Substitutions in a minibinder against an ankyrin repeat protein

The target is an ankyrin repeat protein from Pseudomonadota, or possibly one domain of it.

Target sequence: MRTDLCLALMTDTDPDWYELRNALYAGDYDRSAALVASRPELIHLMNGIGETVLHFLAVENDQAAVAWLHSRGADVNTKNSFKEPVVFEVAALGYKELFLWLVTAGADPFTEGSDGQGIVDHLLEYDKDEMVDWVRSQVNGL

Starting binder: MISDEEIEELSNKAAKSENSEELLAELAKRLTTKEQAKVFLEVALSVSEKFGKPSKKAFNAAKHVLRKRFF

Predicted starting complex, target first:
């Protein structure tokens, strides 16, 4: 049976999502602040694969931009359209410093991803065995 | 030009083959629209859940390339 993702119509990404992402990608925090001030809900909008701007930039390992967005109320616990939490993707990409920052900022390393799997199973399925050992060394109970 | 139905069919075939990573990577290069990329990723994820680790690795690699190109 197809997943709910296969049955849902993905809408086009709001142009302001790209404006905010591009401003932060360029390090233009003045423009980023103006965009968020004029349209505060922008930090919650998702692109065509379910990434908020925070989620997108976390996958780019841009901790400064992620922290800036979080300080404006962006959610560190979102999941993309594939039900992958931000913190799972960051761990799978080996971004150790950003992973620790996210957990300190309130990202839940015990959350569930696709098919109800936890972060360790996610890492094993993505062939990231070194990161399994590492996340267990940093977070009690994994 | 590849249709959405053809992408779905080719992705399913590629994911079941012995060289799924190579075939999915080649199909990903042929994608030219955001809508094709959405269909490809949805099918690739669905197949990776059924066939396990090698398909998940290929899905992950394709996802990261396509998200920067189209999303």
């Amino acid at each position: 049976m197809r997943t709910d993702l296969c049955l849902a119509l993905m809408t086009d990404t709001d142009p302001d999502w790209y404006e905010l992402r591009n401003a932060l990608y360029a390090g233009d925090y003045d423009r980023s602040a103006a965009l968020v001030a004029s349209r505060p809900e922008l930090i919650h909008l998702m692109n065509g694969i379910g990434e908020t701007v925070l989620h997108f930039l976390a996958v780019e390992n841009d901790q400064a931009a992620v922290a800036w967005l979080h300080s404006r109320g962006a959610d560190v616990n979102t999941k993309n359209s594939f039900k992958e939490p931000v913190v799972f993707e960051v761990a799978a990409l080996g971004y150790k410093e950003l992973f620790l920052w996210l957990v300190t900022a309130g990202a839940d390393p015990f959350t569930e991803g696709s098919d109800g799997q936890g972060i360790v199973d996610h890492l094993l399925e993505y062939d990231k065995d070194e990161m399994v050992d590492w996340v267990r060394s940093q977070v009690n109970g994994l | 030009m590849i249709s959405d139905e053809e992408i779905e069919e080719l992705s399913n075939k590629a994911a079941k083959s012995e060289n799924s990573e190579e075939l999915l990577a080649e199909l990903a290069k042929r994608l030219t629209t955001k809508e094709q990329a959405k269909v490809f990723l949805e099918v690739a994820l669905s197949v990776s859940e059924k066939f396990g680790k090698p398909s998940k690795k290929a899905f992950n690699a394709a996802k990261h390339v396509l998200r920067k190109r189209f999303f």

All structures and effects here are computed, and none has been confirmed by experiment.

Introduce Leu45 to His in the binder's third helix and what you get is an improvement in predicted binding. Both side chains rest against target Phe82, while binder Glu49 gains a hydrogen bond to target Ser114. Histidine may preserve the packing while better suiting the polar surroundings. This variant becomes the parent sequence.

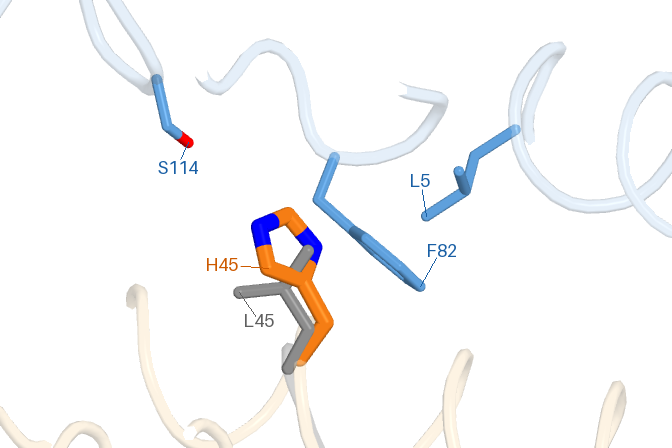
Leu45 to His near target Phe82 and Ser114, with the old side chain gray, the new one orange and target residues blue. Here and below, any dashes link polar atoms that lie close in one sampled model; the description keeps to bonds found in a majority of the models.

Next come Glu8 to Met, Lys38 to Glu, Glu42 to Ile and Phe70 to Trp; relative to the parent sequence, predicted binding deteriorates. Binder position 8 loses its salt bridge to target Arg2, and position 38 its hydrogen bonds to the target backbone at Leu9 and Met10. Ile42 finds target Cys6 and Leu9, apparently too little compensation, and Trp70 makes no lasting contact. The set is dropped.

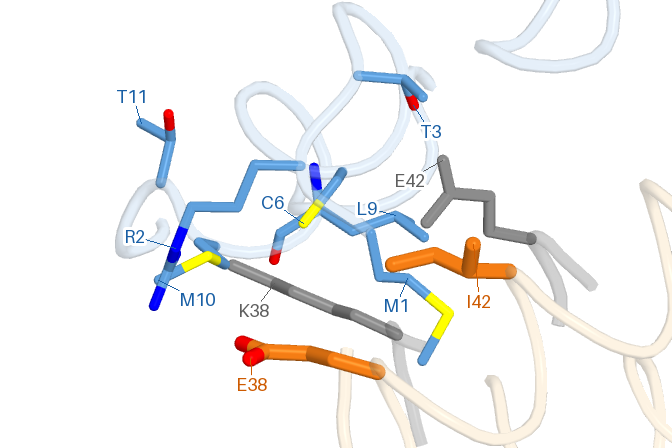
Lys38 to Glu and Glu42 to Ile near target Arg2, Cys6, Leu9 and Met10.

When Leu41 to Phe, Glu42 to Trp and Phe71 to Ile enter the parent sequence, modelled binding is greatly weakened. The new aromatics reach target Ile49 and Leu9, respectively. However, the binder's terminal Phe71 lay against target Gly48 and Ile49, its backbone hydrogen bonded to Tyr18 and Asn47, and isoleucine only grazes that site. Losing this anchor is a plausible cause, though the substitutions cannot be separated.

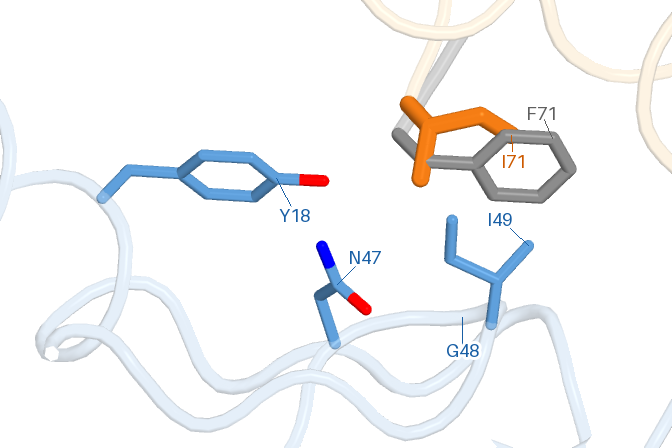
Phe71 to Ile beside target Tyr18, Asn47, Gly48 and Ile49.

With His64 to Met in the binder's fourth helix, predicted affinity roughly matches the parent sequence. Methionine keeps the contact with target Leu93 and adds Val59, but binder Lys38 and Lys57 lose interactions elsewhere. The gains and losses may cancel, and histidine stays for now.

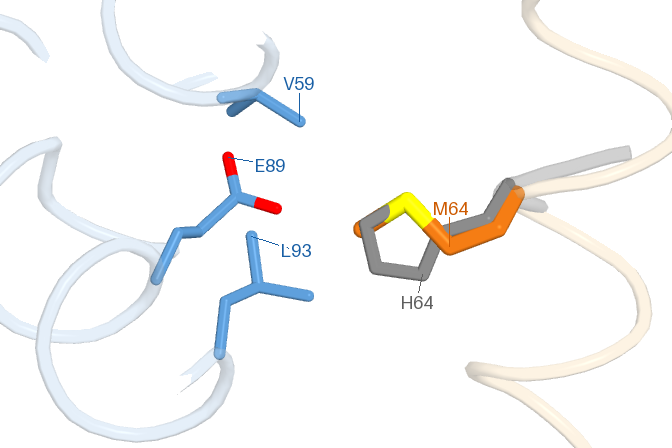
His64 to Met near target Val59, Glu89 and Leu93.

The variant with Leu41 to Met, Lys56 to Arg, Arg67 to Ile and Lys68 to Ala seemingly has far lower predicted affinity than the parent sequence. No reliable bound arrangement emerges, so only the old contacts offer clues. Binder Arg67 formed salt bridges with target Glu51 and Glu60, and Lys68 also paired with that Glu60. Removing both positive charges probably leaves this acidic patch without a partner.

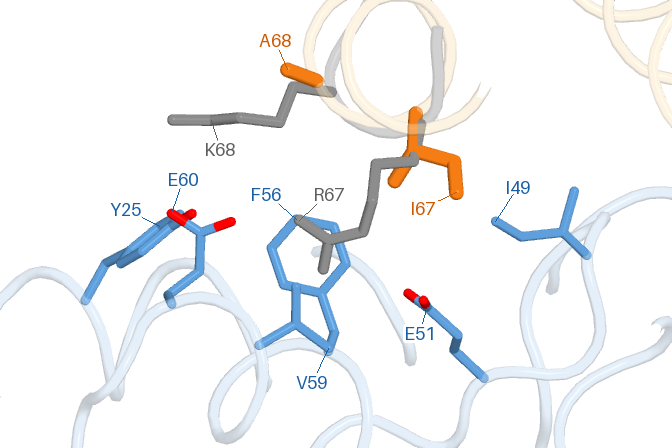
Arg67 to Ile and Lys68 to Ala, laid onto the parent's pose near target Glu51, Phe56 and Glu60.

With Lys34 to Pro, Lys56 to Leu, Asn60 to Glu and His64 to Met included, the binder is expected to outbind the parent sequence. It shifts on the target, and Leu56 packs against target Glu125 and Tyr126, with a hydrogen bond between its backbone and that of Glu125. Binder Glu60 retains target Tyr126, adds Leu93 and forms a salt bridge with Lys128. Pro34 has no steady partner, and Met64 was neutral alone, so positions 56 and 60 are the likelier contributors. All four carry forward.

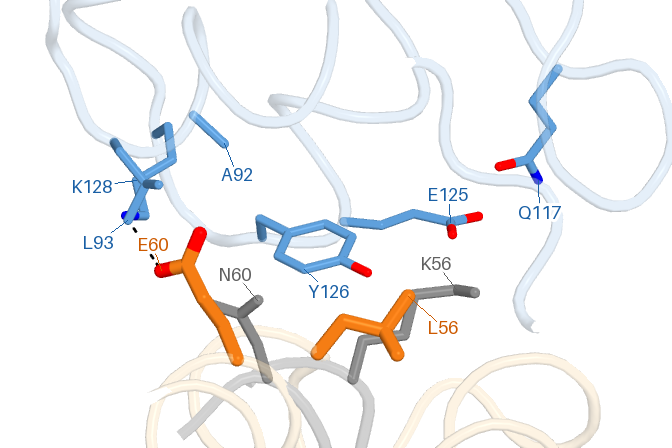
Lys56 to Leu and Asn60 to Glu near target Leu93, Glu125, Tyr126 and Lys128.

Introduce Ser20 to Pro, Glu42 to Asp and Glu49 to Lys, and the result is stronger predicted binding. Binder Glu49 sat close to the like charge of target Asp115. Lysine instead forms salt bridges with target Asp115 and Glu125 and a hydrogen bond to Gln117. Pro20 has no stable target contact and Asp42 only brushes target Phe82, which points to the charge reversal. This variant becomes the parent sequence.

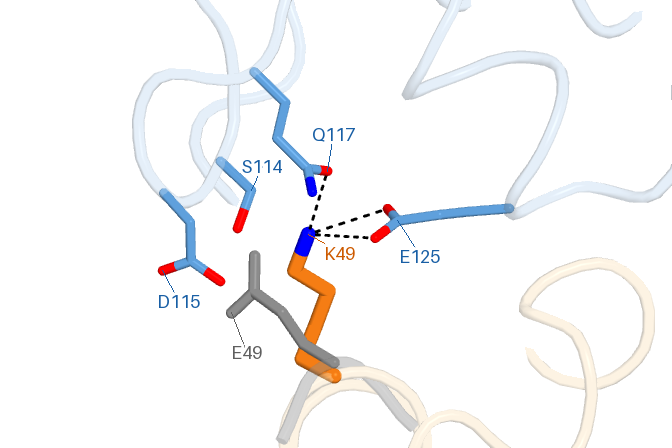
Glu49 to Lys among target Ser114, Asp115, Gln117 and Glu125.

For Asn19 to Ile, in a binder loop, computed binding deteriorates relative to the parent sequence. Neither residue holds a contact with the target, so the interface offers no explanation. Asparagine often suits turns that a branched side chain fits poorly, which might matter here, and it stays.

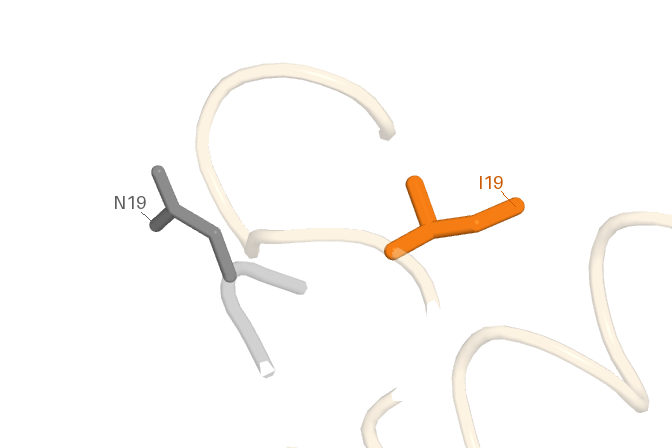
Asn19 to Ile, with the old binder laid onto the new pose and no target residue close enough to draw.

When Leu41 to Ile, Lys57 to Ile, Glu60 to Leu and Lys68 to Arg are introduced, predicted binding is sharply weakened. Ile41 and Arg68 keep their predecessors' partners, and Ile57 meets target Asp127. Binder Leu60, though, gives up target Leu93 and the Lys128 salt bridge, while binder His45 leaves target Phe82 and Lys49 loses its bond to target Gln117. The damage appears spread across the interface.

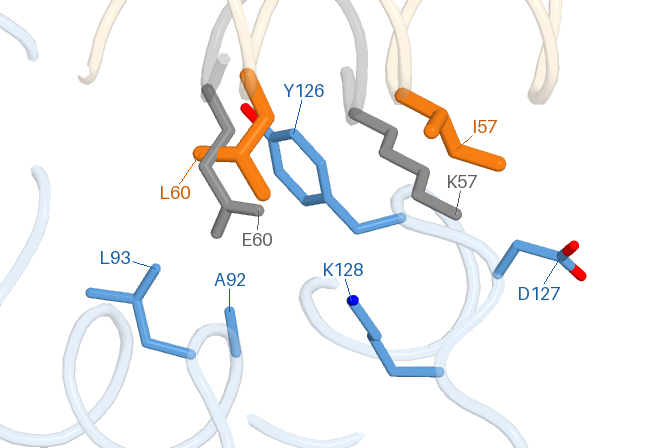
Glu60 to Leu and Lys57 to Ile near target Leu93, Tyr126, Asp127 and Lys128.

In the variant combining Lys38 to Arg, Leu41 to Trp, Phe59 to Arg and Glu60 to Asp, predicted affinity falls far below the parent sequence. The complex cannot be modelled with confidence. Binder Leu41 and Phe59 both packed against target Phe82, so a bulky ring at one and a charge at the other could spoil that hydrophobic cluster.

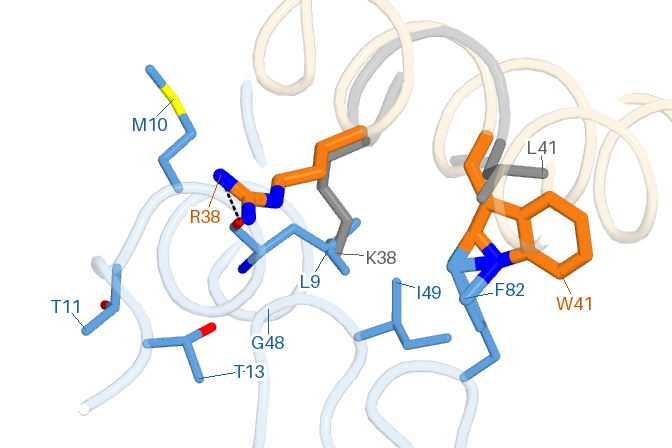
Lys38 to Arg and Leu41 to Trp near target Thr11, Ile49 and Phe82.

With Lys49 to Leu, Ser55 to Ile and Glu60 to Tyr, modelled affinity appears lower than that of the parent sequence. Leu49 cannot form salt bridges, Ile55 loses serine's hydrogen bonds to target Asp127 and the Glu125 backbone, and Tyr60 keeps only target Tyr126. This charged region seems to need polar partners more than added hydrophobic bulk.

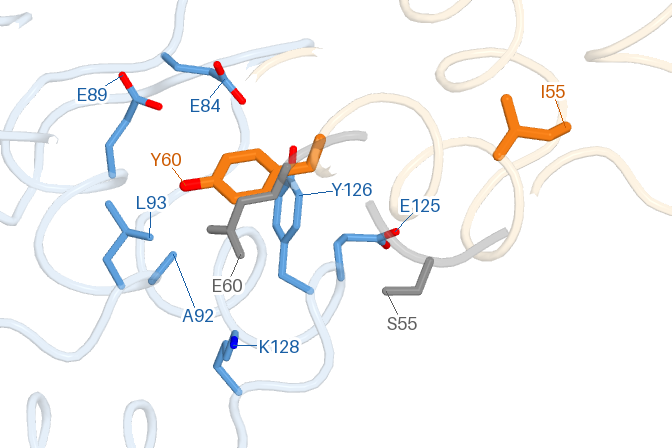
Glu60 to Tyr and Ser55 to Ile near target Glu125, Tyr126 and Lys128.

As long as Glu35 to Leu, Lys57 to Phe and Arg67 to Phe are included, the binder is predicted to underperform the parent sequence by a wide margin, with no dependable docking. Binder Glu35 hydrogen bonded to target Thr11, and Lys57 was marginal. Arg67 looks the larger loss: phenylalanine might imitate its packing on target Ile49, Phe56 and Val59, but cannot replace its salt bridges or its hydrogen bond to the Phe56 backbone.

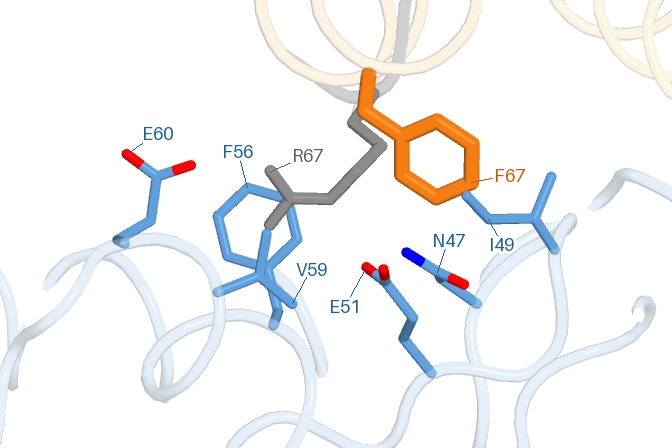
Arg67 to Phe, laid onto the parent's pose near target Ile49, Glu51, Phe56 and Glu60.

Introduce Lys38 to Ala, Asp42 to Arg, Lys57 to Leu and Glu60 to Gly, and you get a decline in predicted binding. Arg42 reaches target Leu5, Cys6 and Leu9, and Leu57 meets target Tyr126 and Asp127. Against that, Ala38 trades target Thr11 and Ile49 for Leu9, and Gly60 loses the salt bridge and nearly all its packing. Glycine may also loosen the binder's fourth helix.

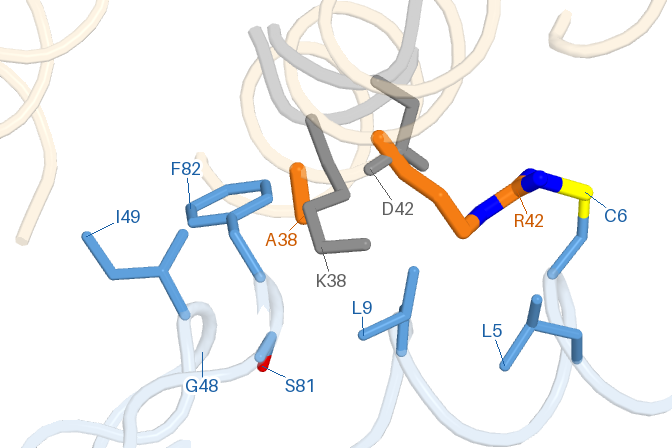
Asp42 to Arg and Lys38 to Ala near target Leu5, Cys6, Leu9 and Ile49.

For Glu35 to Leu, Leu56 to Asp, Glu60 to Tyr and Arg67 to Glu, computed binding deteriorates severely against the parent sequence, and the binder's placement is uncertain. In the parent's arrangement, Asp56 would face target Glu125, and Glu67 would face target Glu51 and Glu60. Repulsion between like charges is a reasonable suspect.

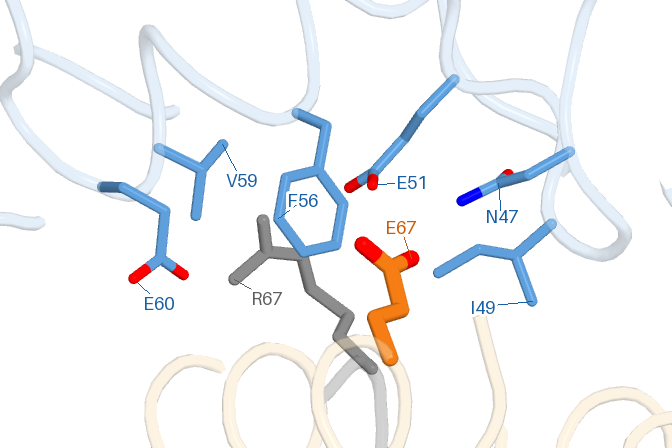
Arg67 to Glu, laid onto the parent's pose near target Glu51, Val59 and Glu60.

When Lys49 to Glu alone is introduced into the parent sequence, predicted binding is weakened. Glutamate regains the hydrogen bond to target Ser114 but again sits near Asp115, and the salt bridges disappear. Binder Ser55 and Leu56 also lose their hydrogen bonds to the target. This reversion isolates position 49 and supports lysine's part in the earlier gain.

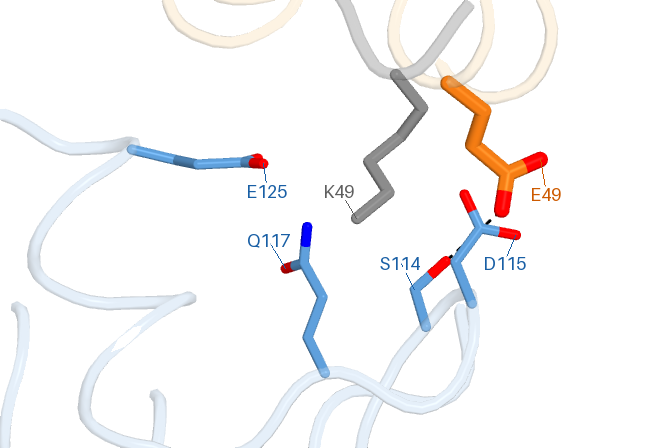
Lys49 to Glu near target Ser114, Asp115, Gln117 and Glu125.

With Glu60 to Gln, Arg67 to Trp and Lys68 to His on the binder, predicted affinity is far below the parent sequence, and no trustworthy complex emerges. All three original residues made salt bridges, to target Lys128, Glu51 or Glu60. Their largely uncharged replacements presumably cannot maintain them.

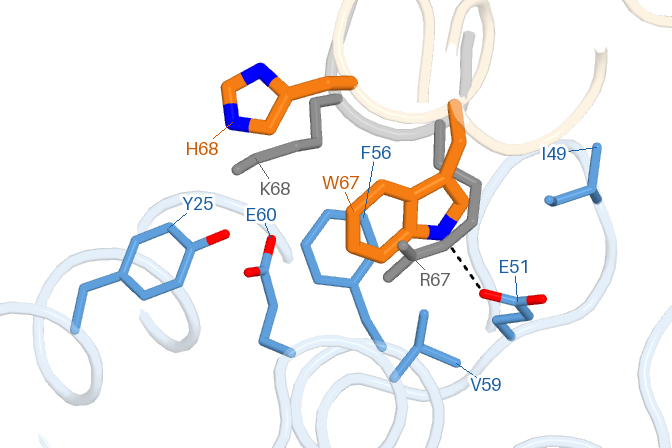
Arg67 to Trp and Lys68 to His near target Glu51, Phe56, Val59 and Glu60.

The best design is therefore the standing parent sequence, carrying Ser20 to Pro, Lys34 to Pro, Glu42 to Asp, Leu45 to His, Glu49 to Lys, Lys56 to Leu, Asn60 to Glu and His64 to Met. Its interface is confidently modelled, and its predicted binding is far better than the starting binder's.

Final binder: MISDEEIEELSNKAAKSENPEELLAELAKRLTTPEQAKVFLDVAHSVSKKFGKPSLKAFEAAKMVLRKRFF

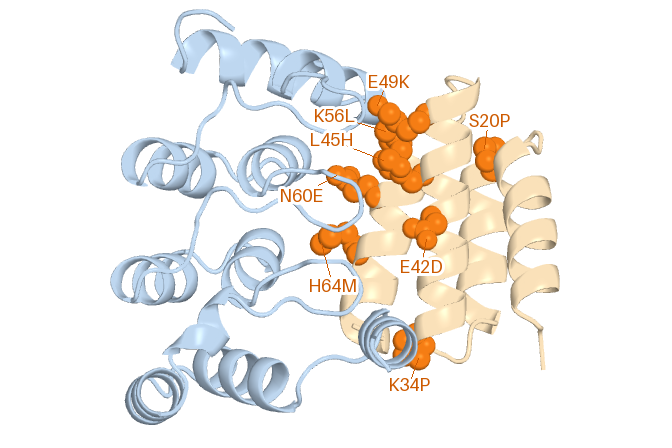
The final complex, with the target pale blue, the binder pale orange and side chains that differ from the start as orange spheres.

The predictions favor a hydrophobic center with matched charges around it. Binder Leu41, His45 and Phe59 cover target Phe82, Leu56 lies against target Tyr126, and Phe71 holds the target's Asn47 to Ile49 loop. Binder position 64 accepts histidine or methionine.

The target's acidic patches call for positive partners: binder Lys49 for Asp115 and Glu125, Lys63 for Glu84 and Glu89, Arg67 for Glu51 and Glu60, and Lys68 for that same Glu60. The binder's own position 60 does best as glutamate, facing target Lys128, while its Ser55 supplies a small hydrogen-bonding side chain beside target Asp127.

The predictions argue against an acid at binder position 49, isoleucine at 19, and trading salt bridges for hydrophobic bulk. Every variant replacing binder Leu41 or Arg67 fares far worse, and every one replacing its Glu60 loses ground. Those substitutions always came with others, so keeping these residues is a well-supported inference, with their individual contributions still unresolved.